An alanine, with only a methyl group for a side chain, sat among lysines, tyrosines and an isoleucine in the middle of the binding site. It belonged to the target, the VHS domain of LAS seventeen-binding protein 5 from Saccharomyces cerevisiae, and faced a helical minibinder of 79 residues. All structures and binding effects described here were computed, not measured.

Target sequence: TIFRIVSSRDYTLEVELAPLIQLIKADHNDYNYTVNQEEAARALRKKIKYGNRLQQSRTLDLLDLFISQGVKFTVMYNDDKLLQRLRGMATNSENSGSGEKYEPRIIKKCAAYAISWLNYITQNNLENARAYSGLYQLGQTVKQRYS

Starting binder: SERERLIREMLEILYIIYLILLDRLRRLVREAIEHGGLSEEEQRELRAAAVAEAKRIERNYARQVREYLEEAAREAAAQ

A model of the two together, with the target as the first chain:
Amino acid sequence: TIFRIVSSRDYTLEVELAPLIQLIKADHNDYNYTVNQEEAARALRKKIKYGNRLQQSRTLDLLDLFISQGVKFTVMYNDDKLLQRLRGMATNSENSGSGEKYEPRIIKKCAAYAISWLNYITQNNLENARAYSGLYQLGQTVKQRYS
Amino acid sequence: SERERLIREMLEILYIIYLILLDRLRRLVREAIEHGGLSEEEQRELRAAAVAEAKRIERNYARQVREYLEEAAREAAAQ
């Protein structure tokens, strides 16, 4: 489902976001809720790693829409491989899966999102919430890289 | 210099954060008007609130730039 959305050429993220959030949340047991988030994180990090510029940009926008709506996807936000990809892109310390450098505008967009998520966490007193621990560390690392 | 480059990059990042917040506001307003079933009076009230919020976002951006540049100046003076 997330794979289909980030692979789509023509849809706005807002039109597809509500059904996607409902799909992830509609599961009636904790196992499927966790698996759906793991699957989502895998799709997101693959698009960061192997996507073209548009796919990478849409992936960042989608993740931001989840976070900015206050959805506490604890498993997705703390996926180590997703966080590693975001950090590597935002700090300009890793290349894409093809071995090429990420485009400078995507690097800066990723860094801006990471810092914006840190600001969100800090402003809402969410520093101790489990859902945001990975994003908090990501934001601090990125902020230090550019200070 | 390396320091000057880092300052420029951080200022660019602060500006991008500002643009992200404005774009998010614009999208929320557009969706509410197009899909929210609002009366014309409610739409006027929403647009007025959006203008106020955009001004708040701009003020916060200006403050963040000012605070960052002041911090950078203090660090330069200490070296």

The binder's first helix lay across that alanine, A112, meeting it with I13, I16 and I17. Nearby, binder M10 rested on target I115, and binder I20 on target Y113. Salt bridges flanked this hydrophobic stretch: binder E9 and E12 paired with target R145 and K108 at one end, and binder R24 and R27 with target D64 and E14 at the other. Each trial was made from the best design so far, called the reference, and compared with it.

## Trial 1: I13M/I17S

The predicted effect of I13M/I17S was a large drop in target engagement. Binder I13 had fitted against target A111, A112 and Y146, and binder I17 against A112 and I115. With a flexible methionine and a polar serine in their places, the binder could not be positioned reliably. Either mutation might have disturbed the hydrophobic centre, and neither was kept.

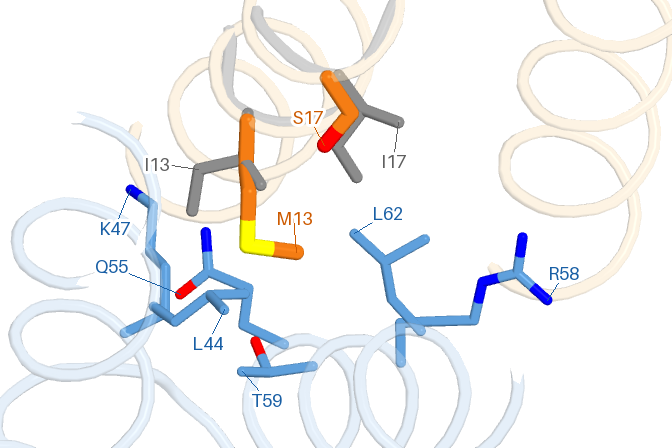
I13M/I17S near target K47, R58 and L62, with the old binder overlaid on the new pose, old side chains in gray, new ones in orange and target residues in blue. The close-ups each come from a single predicted structure, whose polar contacts are dashed; the discussion ignores those that don't recur across predictions.

## Trial 2: I20L/L21Q

Owing to I20L/L21Q, the modelled interaction was greatly reinforced. Binder I20 had contacted target Y113, whereas L20 reached both Y113 and K109. Position 21 made no lasting contact before or after. Elsewhere, binder I17 gained target S116, and binder E12 lost its packing against target K108.

Leucine branches farther from the backbone than isoleucine and suits a helix better, which may have improved the fit, although a contribution from Q21 could not be excluded. This variant became the reference.

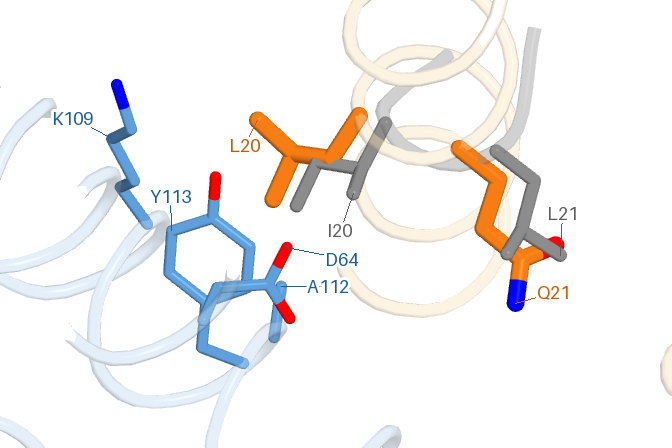
I20L/L21Q with target D64, K109, A112 and Y113.

## Trial 3: H35Y/N60H

Versus the reference, H35Y/N60H was predicted to bind worse. Binder H35 had had no regular partner, and Y35 only grazed target V15. On the binder's second helix, H60 formed a hydrogen bond to target Q123, which N60 had merely brushed. Binder R24 and E31 gained hydrogen bonds to target S68 and T12, while binder E9 left target Y146. These changes, mostly gains, did not explain the decline. The reference stayed.

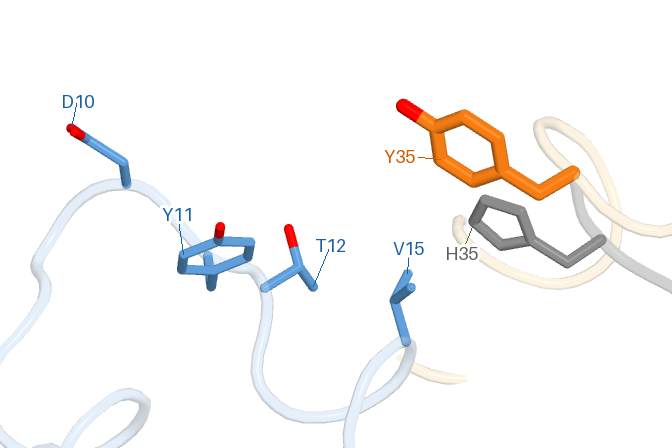
H35Y with target D10, Y11, T12 and V15.

## Trial 4: L20I/R24N

For predicted binding to the target, L20I/R24N was very harmful. Binder L20 had lain against target K109 and Y113, while binder R24 had paired with target D64 and leaned on S68. The variant had no dependable placement. Asparagine is short and neutral, so it could not have replaced the salt bridge, but the return to isoleucine may also have been costly. Both mutations were dropped.

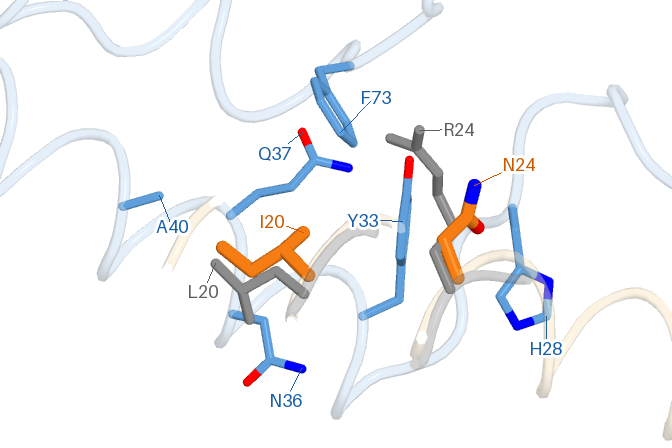
L20I/R24N near target Y33, Q37 and F73, with the old binder overlaid on the new pose.

## Trial 5: E9W/L20Y

E9W/L20Y sharply reduced computed target engagement. Binder E9 had formed a salt bridge with target R145 and touched Y146, and binder L20 had met target K109 and Y113. With large aromatic rings at both positions, the binding geometry became uncertain. Crowding or the lost charge were plausible causes, and the reference was retained.

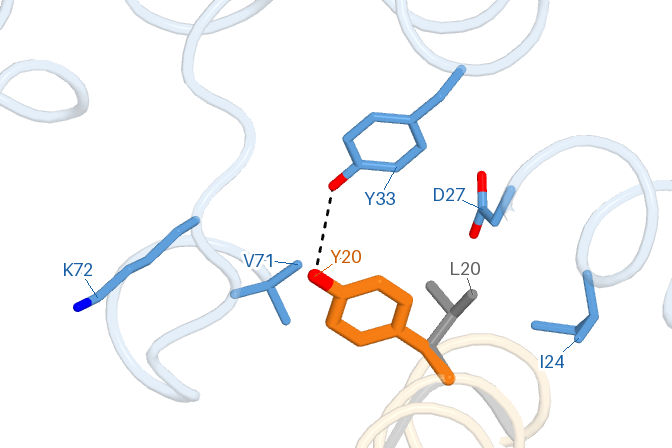
L20Y near target I24, Y33 and V71, with the old binder overlaid on the new pose.

## Trial 6: L6W/I17T

With L6W/I17T, the predicted interaction was severely undermined. Binder W6 settled against target R145 and Y146, which L6 had only skimmed, while binder E9 lost Y146. Binder T17 kept target A112 but gave up I115 and S116. Farther away, binder E12 and E31 gained packing, but E31 also approached the like charge of target E14.

The tryptophan may have displaced its neighbour, or threonine's hydroxyl may have been poorly suited to a nonpolar surface. Neither mutation was carried forward.

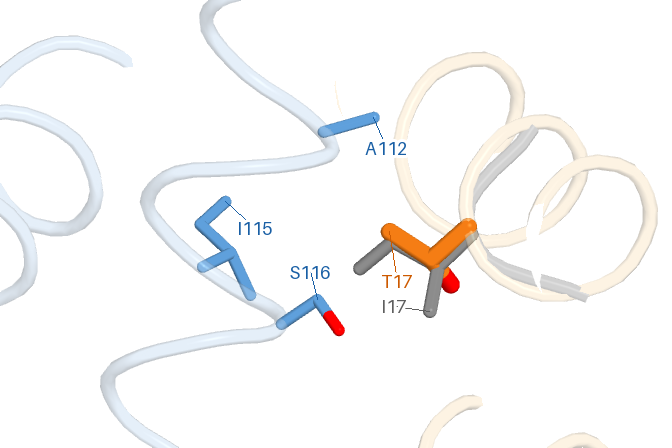
I17T with target A112, I115 and S116.

## Trial 7: I16E/Q64Y

Compared with the reference, I16E/Q64Y was expected to bind far worse. Binder I16 had covered target K108 and A112, whereas binder Q64 had lightly touched target N119 and Q123. No trustworthy new contacts emerged. Although glutamate can pair with lysine, burying its charge beside target A112 probably carried a penalty. The tyrosine's share was unknown, and the pair was discarded.

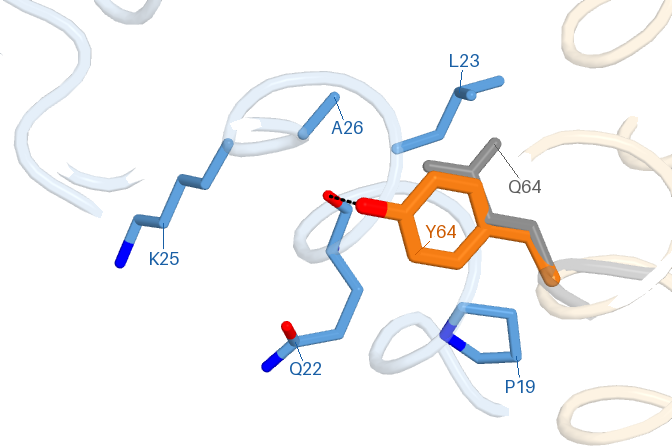
Q64Y near target P19, Q22 and L23, with the old binder overlaid on the new pose.

## Trial 8: I13A/E31F

For modelled binding, I13A/E31F was highly damaging. In the reference, binder I13 spanned target K108, A111, A112 and Y146, while binder E31 had no consistent partner. The variant's position on the target was unresolved. Alanine was probably too small to fill the space left by isoleucine, though the phenylalanine could also have interfered. The reference stood.

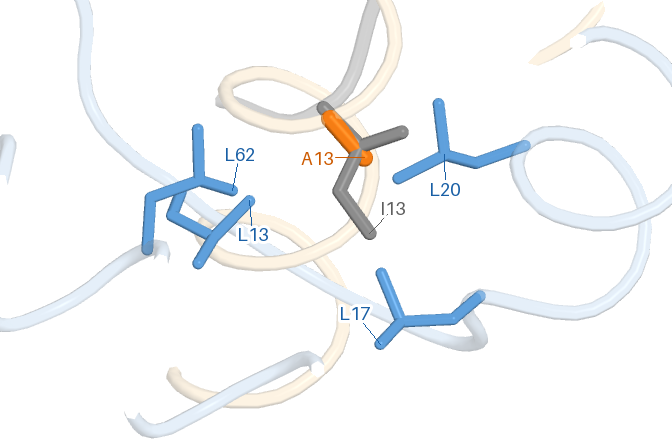
I13A near target L13, L17, L20 and L62, with the old binder overlaid on the new pose.

## Trial 9: E9L/L20V

The computed effect of E9L/L20V was much weaker engagement. Leucine removed the charge with which binder E9 had paired with target R145, and valine shortened the side chain that had reached target K109 and Y113. No convincing complex resulted. Valine branches next to the backbone, like isoleucine, so the result was consistent with a preference for leucine at position 20 without isolating it. Neither mutation was kept.

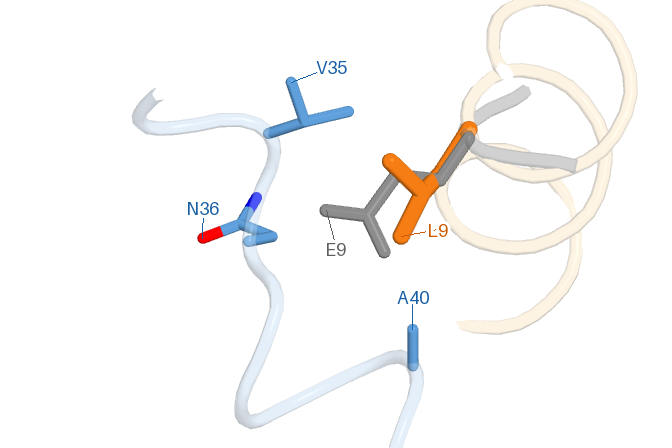
E9L near target V35, N36 and A40, with the old binder overlaid on the new pose.

## Trial 10: R24N/E31V

Because of R24N/E31V, the predicted interaction was greatly weakened. Binder R24 had engaged target D64 and S68, binder E31 had held no stable contact, and the new arrangement was too uncertain to interpret. R24N had now fared badly alongside two different mutations, which suggested that the arginine's reach and charge mattered. The reference was unchanged.

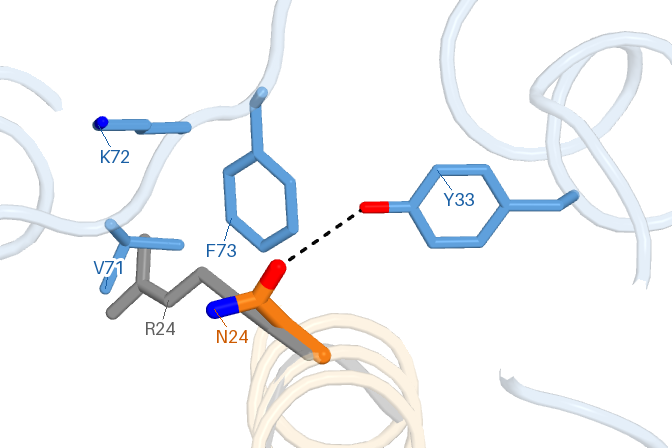
R24N near target Y33, V71 and F73, with the old binder overlaid on the new pose.

## Trial 11: E9W/I13E

Against the reference, E9W/I13E was predicted to bind much worse. Binder E9 and I13 had shared target Y146, with E9 also reaching R145 and I13 covering A111 and A112. The variant found no well-defined seat. A carboxylate facing those alanines would have shed water with little compensation, a likely cost on top of any from the tryptophan. The pair was set aside.

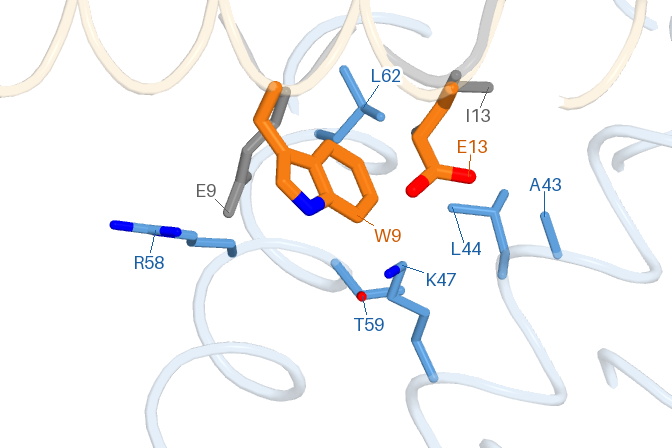
E9W/I13E near target L44, K47 and R58, with the old binder overlaid on the new pose.

## Trial 12: M10V/E34L

For computed binding, M10V/E34L was strongly detrimental. Binder M10 had stretched to target I115 and Y146, while binder E34 had made no persistent contact. The new contacts could not be assigned with confidence. Valine may have lacked methionine's reach and flexibility, although E34L could have acted indirectly. The reference remained.

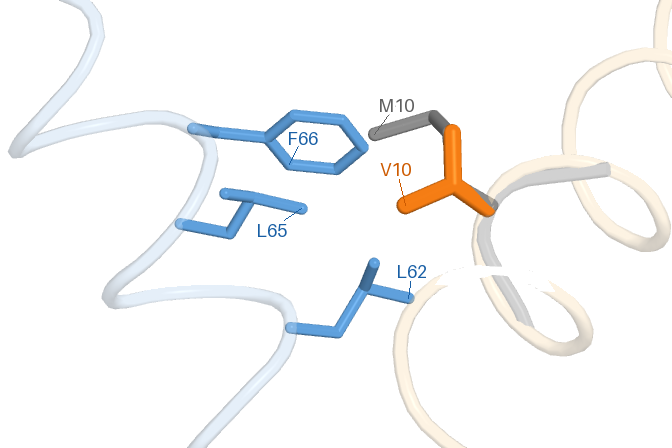
M10V near target L62, L65 and F66, with the old binder overlaid on the new pose.

## Trial 13: Y68F/E75R

Y68F/E75R slightly improved predicted engagement. Both positions lay on the binder's second helix. Y68 had just brushed target Y146, F68 had no sustained contact, and position 75 had none in either form. The contacts therefore did not explain the small gain. Both mutations entered the reference, joining I20L/L21Q.

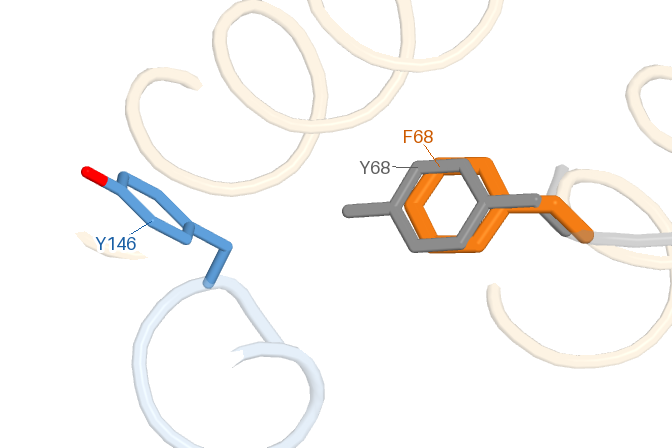
Y68F with target Y146.

## Trial 14: I17A/E31A

Owing to I17A/E31A, the modelled interaction was reinforced. Binder I17 had contacted target A112, I115 and S116, whereas A17 kept only A112. Binder E31 lay against target E14 and V15 in this reference, and A31 scarcely reached them. Elsewhere, binder R24 added packing against target D64, binder H35 met target V15, and binder N60 formed a hydrogen bond to target Q123. Binder E9 lost its salt bridge to target R145.

The smaller side chains may have let the helix settle more closely, and removing a negative charge beside target E14 may have relieved repulsion. Neither mutation was tested alone, and both were kept.

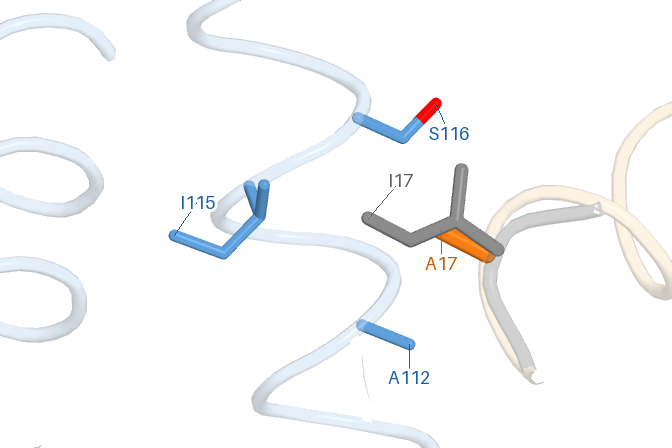
I17A with target A112, I115 and S116.

## The resulting design

The best design overall carried I17A/I20L/L21Q/E31A/Y68F/E75R. It was predicted to bind far better than the start, and its interface was modelled with confidence.

Final binder: SERERLIREMLEILYIAYLLQLDRLRRLVRAAIEHGGLSEEEQRELRAAAVAEAKRIERNYARQVREFLEEAARRAAAQ

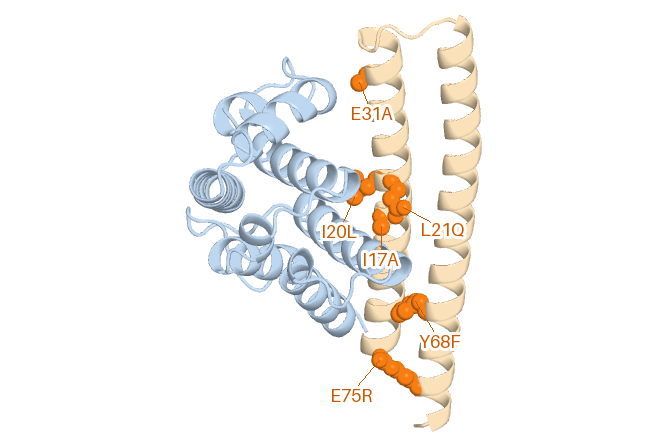
The whole final complex, with the target in pale blue, the binder in pale orange and side chains that differ from the start as orange spheres.

The predictions favored a helix presenting a nonpolar face around target A112. Binder M10, I13 and I16 covered the surface from target Y146 to K108, and leucine fared best at binder position 20, against target K109 and Y113. Position 17 accepted isoleucine or alanine, while variants with serine or threonine fared poorly, so nonpolar character seemed to matter more than size there.

Around this core, the favored design matched charges, pairing binder E12, R24 and R27 with target K108, D64 and E14, and left position 31 small and neutral. Binder E9 rested on target Y146, binder L28 and H35 extended the packing to target L65 and V15, and binder N60 and Q64 formed hydrogen bonds to target Q123 and N119.

Because mutations came in pairs, these preferences remained inferences. The predictions argued against charge at binder positions 13 and 16, shorter side chains at 10, 13 and 24, aromatic or beta-branched residues at 20, and large hydrophobic replacements for E9.